Mutating a minibinder against a bacterial DUF2132 domain-containing protein

The surface this binder covers on its target, a bacterial DUF2132 domain-containing protein, is a hydrophobic loop flanked by helices, with aromatic side chains beside it and acidic and basic ones around the edge. The binder is a 91-residue minibinder. All structures and binding outcomes here are computed predictions, and none has been measured.

Target sequence: MNEEQPKNPLHGITLKAVVEDLVERYGWANLSERIPIRCFELDPSIQSSLKFLRKTPWARKKVERLYVASLRKRQRTARRAALAAEARQAGAAEGQPPTPTEGLE

Starting binder: SPYENQTEEDYPILKKIVKLARKLAKKANKGKKVKKELQELLSKMSPINQIFFLFVLARRTKTGKKIKKENGGKPYNLKSLEEFKKKIENQ

A model of the two together, with the target as the first chain:
């Protein structure tokens, strides 16, 4: 890695880790439909996929681009969930019953 | 392994095969007869591309999903793919 930069989502991430994440997320079948290469459909494995991708720069680029797009989608979803949670918390506080402050005089 | 020799020139072909399989799956799922169209499409494909096409087609058809369910949810192999091809041709 040349530099640690927040906007380089592949910083410190191996190709193996990229493929493992995509397979866990999509499964081989959906991965094959998104990136139609034979190693994702015909008797797929992490080992056979890595062997092909390491020697095949055009295919590796497609896989890495899908991974980056997947990361960016997860970041947007997490931000929207955080904003929704803030809105629920604000709404719950607004609807909270009044605290009796005079009960202990 | 035949997957190890895929070239960049193969990629647009495989992408087209996915689109053709999705289109044929829609016809099959509507109950239309697809035997003639399937045979015509396969006749234009290499053996490995035929296998790829059938894998994609099986995943997207009611017939293919039924066979996978009957096989305990296991991934397709060449034997179950041949079973699928026969059944989709005869629906």

In the starting model, binder helix 1 lays Y11, L14, K15 and V18 against the target's I35–P36–I37 loop. The binder's N-terminal loop reaches target K51, F52 and K55, while helix 3 runs past target R38, L42, E41 and E33. Each mutant is built on and compared with the reference, the best design so far, which at first is the starting binder.

1. Applied to the reference, N49→Q in helix 3 is predicted to disfavor binding. The asparagine hydrogen-bonds to target R38, whereas the glutamine only grazes it, probably because the extra methylene carries the amide out of position. Other contacts shift too: binder Y11 loses target I37 and binder F55 loses target L42, though binder Q6 gains a hydrogen bond to the backbone of target P36. N49 stays.

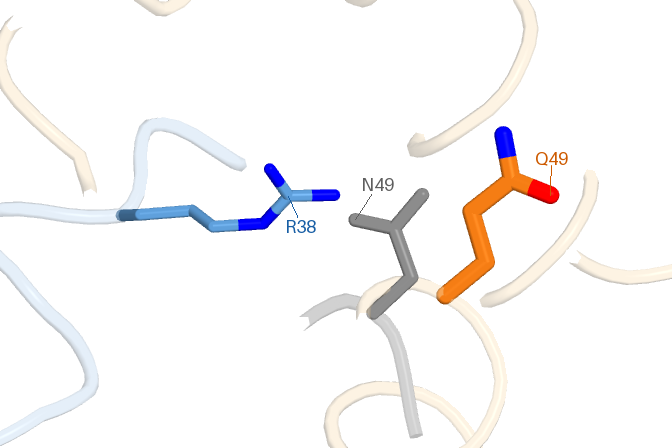
Binder N49→Q beside target R38, with the old side chain in gray, the new one in orange and the target in blue. Dashes in these pictures mark polar contacts in a single prediction; only those that persist from model to model count as bonds in the text.

2. For the mutant with D10→E and V18→T, both in helix 1, the interface is predicted to bind better. E10 keeps the salt bridge to target R38 on a longer arm. Position 18 trades the valine's contact with target P36 for a threonine contact with target E33, and binder R60 now also rests against that glutamate. A small polar residue may suit this charged edge, or the longer acid may meet the arginine more comfortably, but the effects cannot be separated. This mutant becomes the reference.

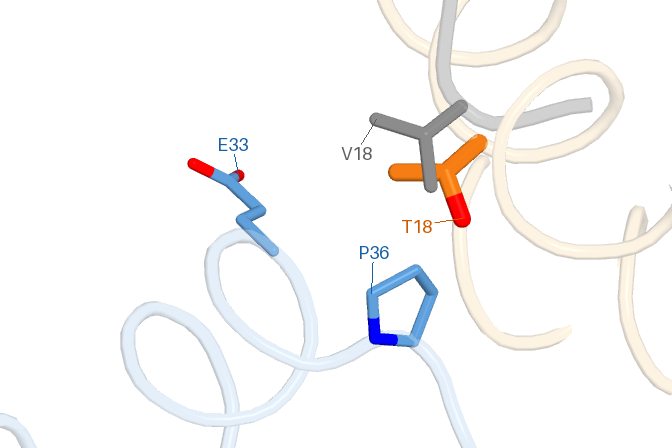
Binder V18→T with target E33 and P36.

3. Mutant R59→K in helix 3, modelled against the target, shows essentially no change in affinity. Like the arginine, the lysine lies against target E41 and forms a salt bridge with it, and it adds a hydrogen bond to that residue's backbone. Binder N5 also picks up a hydrogen bond to target K55. Either long, positive side chain seems to serve at 59, and the reference keeps arginine.

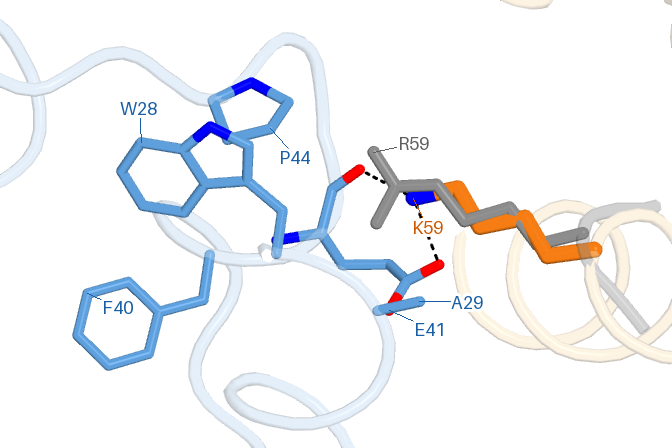
Binder R59→K with target W28, A29, F40, E41 and P44.

4. If the binder takes on I51→V and R59→S in helix 3, its engagement with the target is expected to be severely impaired. Neither residue at 51 has a lasting contact with the target. At 59, serine still hydrogen-bonds to target E41 but gives up the salt bridge and the packing, and binder T18 and R60 no longer lean on target E33. The lost charge and reach at 59 are the likelier cause, although a smaller residue at 51 could disturb the binder's own fold. Neither mutation is kept.

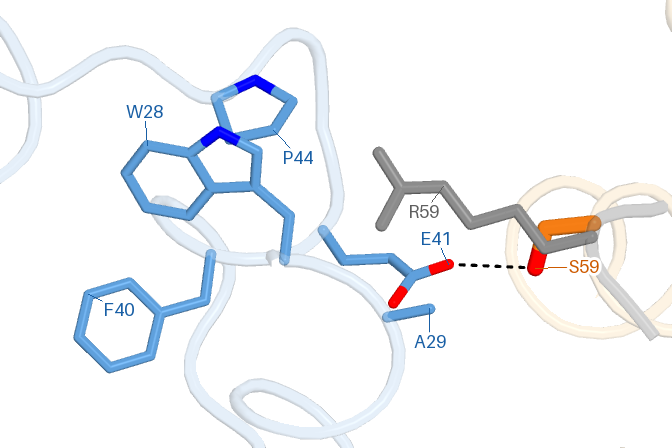
Binder R59→S with target W28, A29, F40, E41 and P44.

5. The predicted outcome of R22→K in helix 1 is no real change in binding. Lysine keeps the arginine's contact with target E33 and adds a salt bridge to it. Meanwhile binder R60 loses a salt bridge to target E41, and binder F52 comes away from target L42, so gain and loss may cancel. R22 stays.

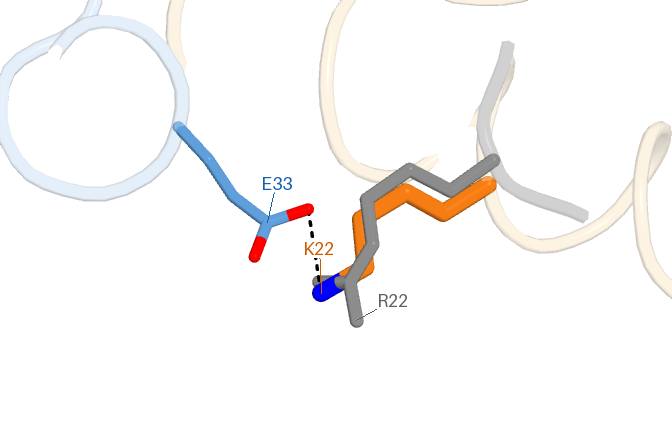
Binder R22→K beside target E33.

6. Computed binding under Y11→L in helix 1 is greatly impaired. The tyrosine spans target I35, P36, I37, W58 and K62, bridging the hydrophobic loop and the neighbouring helix. The leucine mutant cannot be placed reliably on the target, so there are no new contacts to read. Leucine is hydrophobic too, but presumably lacks the reach and flat face that this site calls for. The reference keeps Y11.

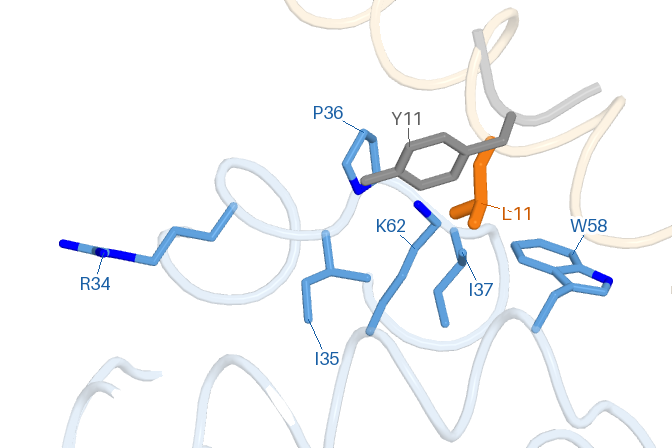
Binder Y11→L, overlaid on the reference's pose, with target R34, I35, P36, I37, W58 and K62.

7. Made in the reference, Y11→A strongly disfavors predicted binding. Alanine merely brushes target P36 and W58, leaving most of the ring's site empty. Farther away, binder R22 and R60 lose their packing against target E33. Taken with the leucine result, this suggests that the large aromatic side chain anchors the interface. The mutation is dropped.

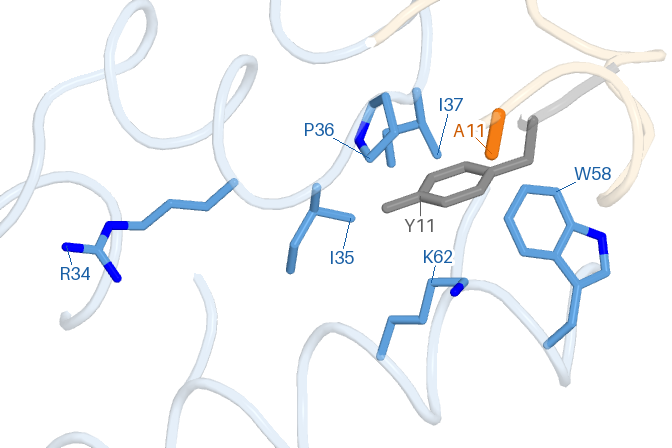
Binder Y11→A with target R34, I35, P36, I37, W58 and K62.

8. With Y11→F in helix 1 and N49→R in helix 3, the modelled interface binds far worse. Phenylalanine touches the same target residues as tyrosine. N49 only skims target R38 in this reference, and the arginine replacing it finds no stable partner. These contacts do not explain so large a loss. The tyrosine hydroxyl may matter, or a bulky positive residue may fit poorly near target R38, but the pair leaves that open. Both mutations are discarded.

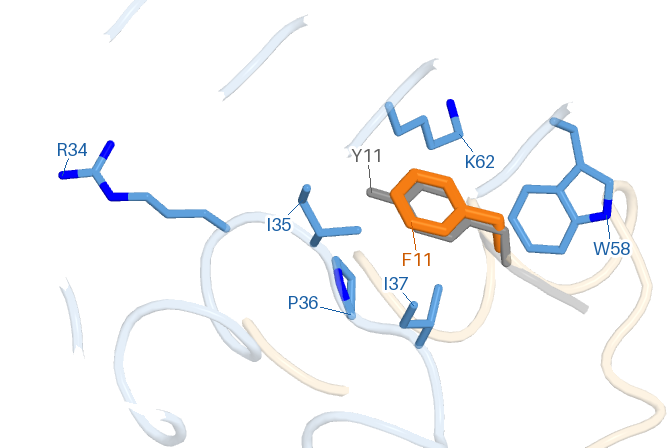
Binder Y11→F with target R34, I35, P36, I37, W58 and K62.

9. Mutant F55→R in helix 3 gives a predicted gain in affinity. The phenylalanine lies against target E41 and L42 but offers nothing to the glutamate's charge. Arginine keeps the packing against target E41 and adds both a salt bridge and a hydrogen bond to its backbone, which probably makes it the better match for this acidic spot. Nearby, binder I48 takes up contact with target L42, binder F52 shifts from that leucine to target P36, and binder R59 gains a salt bridge to target E33. This mutant becomes the reference, with E10 and T18 carried along.

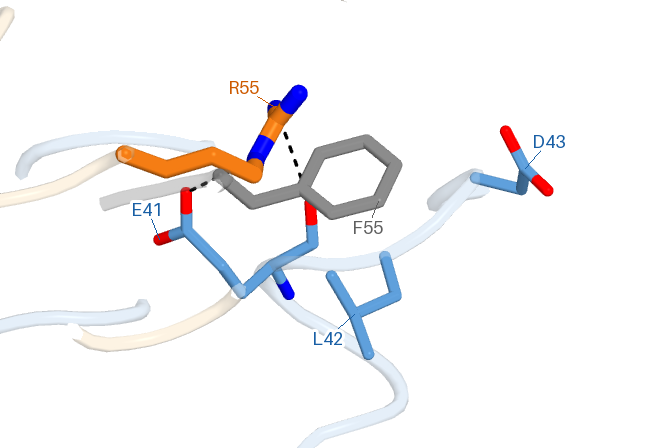
Binder F55→R with target E41, L42 and D43.

10. If the binder takes on E9→K in helix 1, its engagement is expected to be preserved. Neither side chain makes a persistent contact with the target, which is probably why even a charge reversal passes unnoticed. The reference keeps E9.

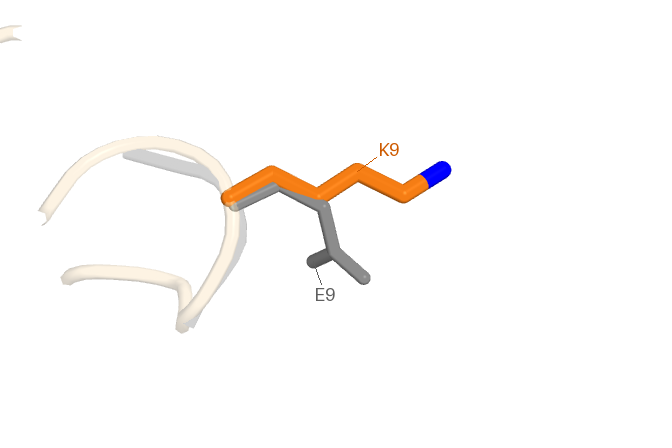
Binder E9→K, with no target residue near enough to be drawn.

11. The computed outcome of T7→V in the N-terminal loop with R59→F in helix 3 is a large loss of binding. In the reference, T7 makes only glancing contact with target W58, while R59 rests on target A29 and forms salt bridges with target E33 and E41. The mutant has no trustworthy placement on the target. An uncharged ring between those glutamates is the natural suspect, consistent with the lysine and serine mutants, but T7→V could contribute. Neither is carried forward.

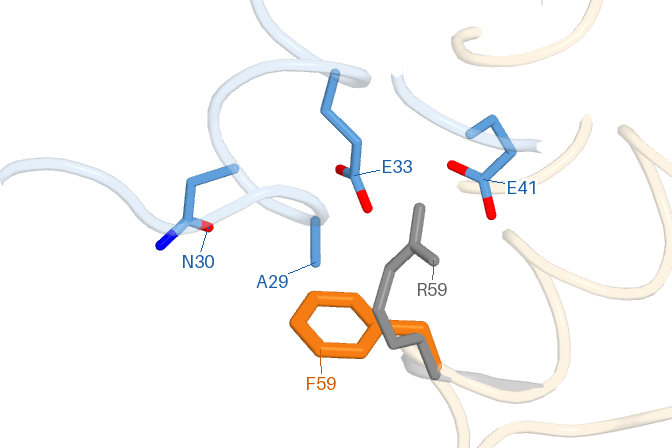
Binder R59→F, overlaid on the reference's pose, with target A29, N30, E33 and E41.

12. Predicted binding under F52→L in binder helix 3 is preserved. Leucine holds the contacts with target R38 and E41 and exchanges target P36 for L42. Some packing is lost elsewhere, including that of binder L14 against target I37, at no evident cost. Unlike position 11, this site seems content with an aliphatic side chain in place of a ring. The reference is unchanged.

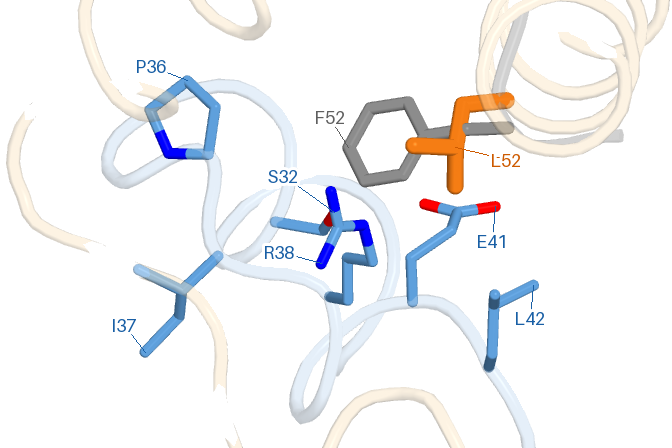
Binder F52→L with target S32, P36, I37, R38, E41 and L42.

13. Applied to the reference, N5→Y in the N-terminal loop is predicted to be binding-neutral. The asparagine just reaches target K55, and the tyrosine makes an equally faint contact with target R38, while binder Q6 gains packing against target W58. The added ring apparently finds nowhere to bury itself, and N5 stays.

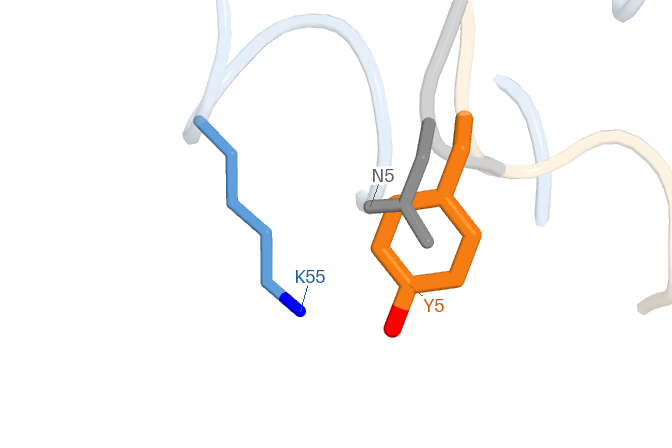
Binder N5→Y beside target K55.

14. For the R60→T mutant in helix 3, the modelled interface binds about as well as before. Arginine lies along target E33 and forms a salt bridge with it, whereas threonine hardly reaches it. Binder T18 also loses that glutamate, while binder F52 and R55 gain contact with target L42. The salt bridge may be dispensable because binder R59 already pairs with target E33. The reference keeps R60.

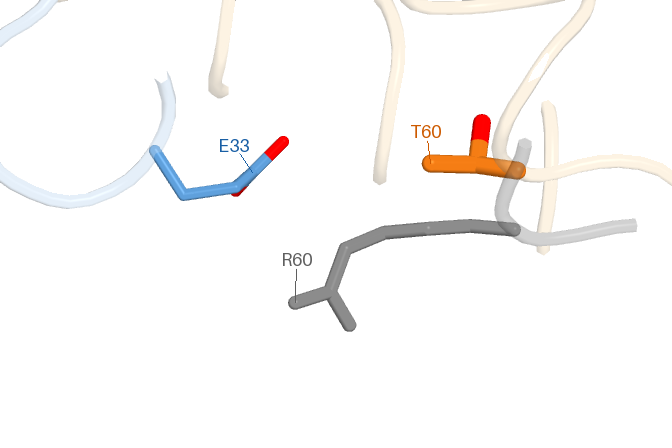
Binder R60→T beside target E33.

15. The mutant combining E4→D in the N-terminal loop with I48→V in helix 3 shows no real change in predicted affinity. Aspartate loses the salt bridge to target K51 but touches target F52, and the backbone hydrogen bond to target K55 survives. Valine keeps contact with target R38 and lets go of target L42. Both positions appear to tolerate a shorter side chain, at least in combination. Neither mutation is adopted.

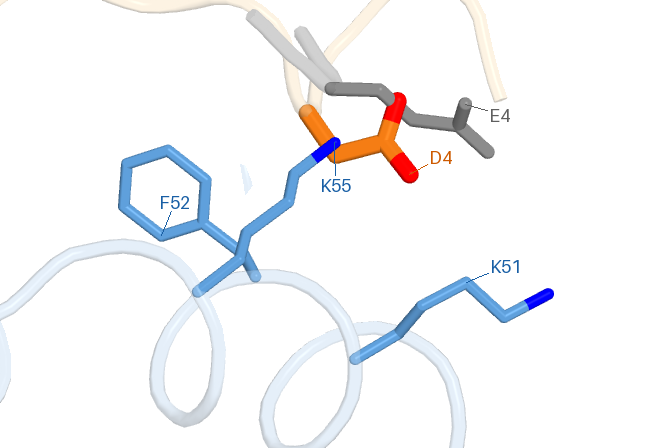
Binder E4→D with target K51, F52 and K55.

16. If the binder takes on R60→H, its engagement is expected to stay about the same. Histidine still sits against target E33, with a hydrogen bond replacing the salt bridge. As with threonine, the inference is that position 60 does not need a full positive charge. The reference stands.

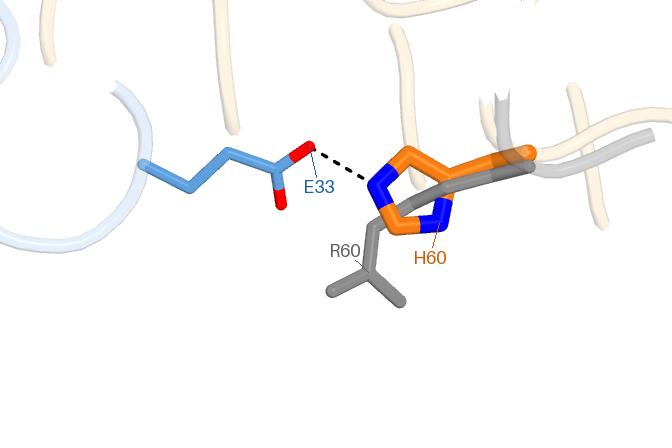
Binder R60→H beside target E33.

The best design overall is mutant 9, which carries D10→E, V18→T and F55→R. It is predicted to bind far better than the starting binder, and its interface is modelled with confidence.

Final binder: SPYENQTEEEYPILKKITKLARKLAKKANKGKKVKKELQELLSKMSPINQIFFLRVLARRTKTGKKIKKENGGKPYNLKSLEEFKKKIENQ

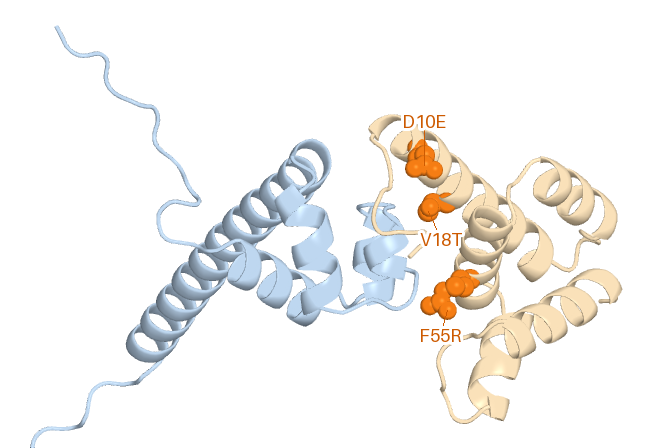
The whole final complex, with the target in pale blue, the binder in pale orange and the side chains that differ from the start as orange spheres.

For this target, the predictions favor an aromatic anchor on the hydrophobic patch and long, positive side chains facing the glutamates. The anchor is binder Y11, set between the target's I35–I37 loop and its W58 and K62, with binder L14 and K15 covering the loop alongside. Opposite target E41 and E33, arginine is favored over phenylalanine at binder position 55, and either arginine or lysine serves at 59. Binder E10 and T18, facing target R38 and E33 respectively, are favored as a pair.

The predictions leave room for the substitutions tried at binder positions 5, 9, 22, 52 and 60, and at 4 and 48 together, though none brings a gain. They argue against an aliphatic residue at 11 and against lengthening N49 to glutamine. Uncharged residues at 59, and phenylalanine at 11 together with arginine at 49, also look best avoided, although that evidence comes only from double mutants.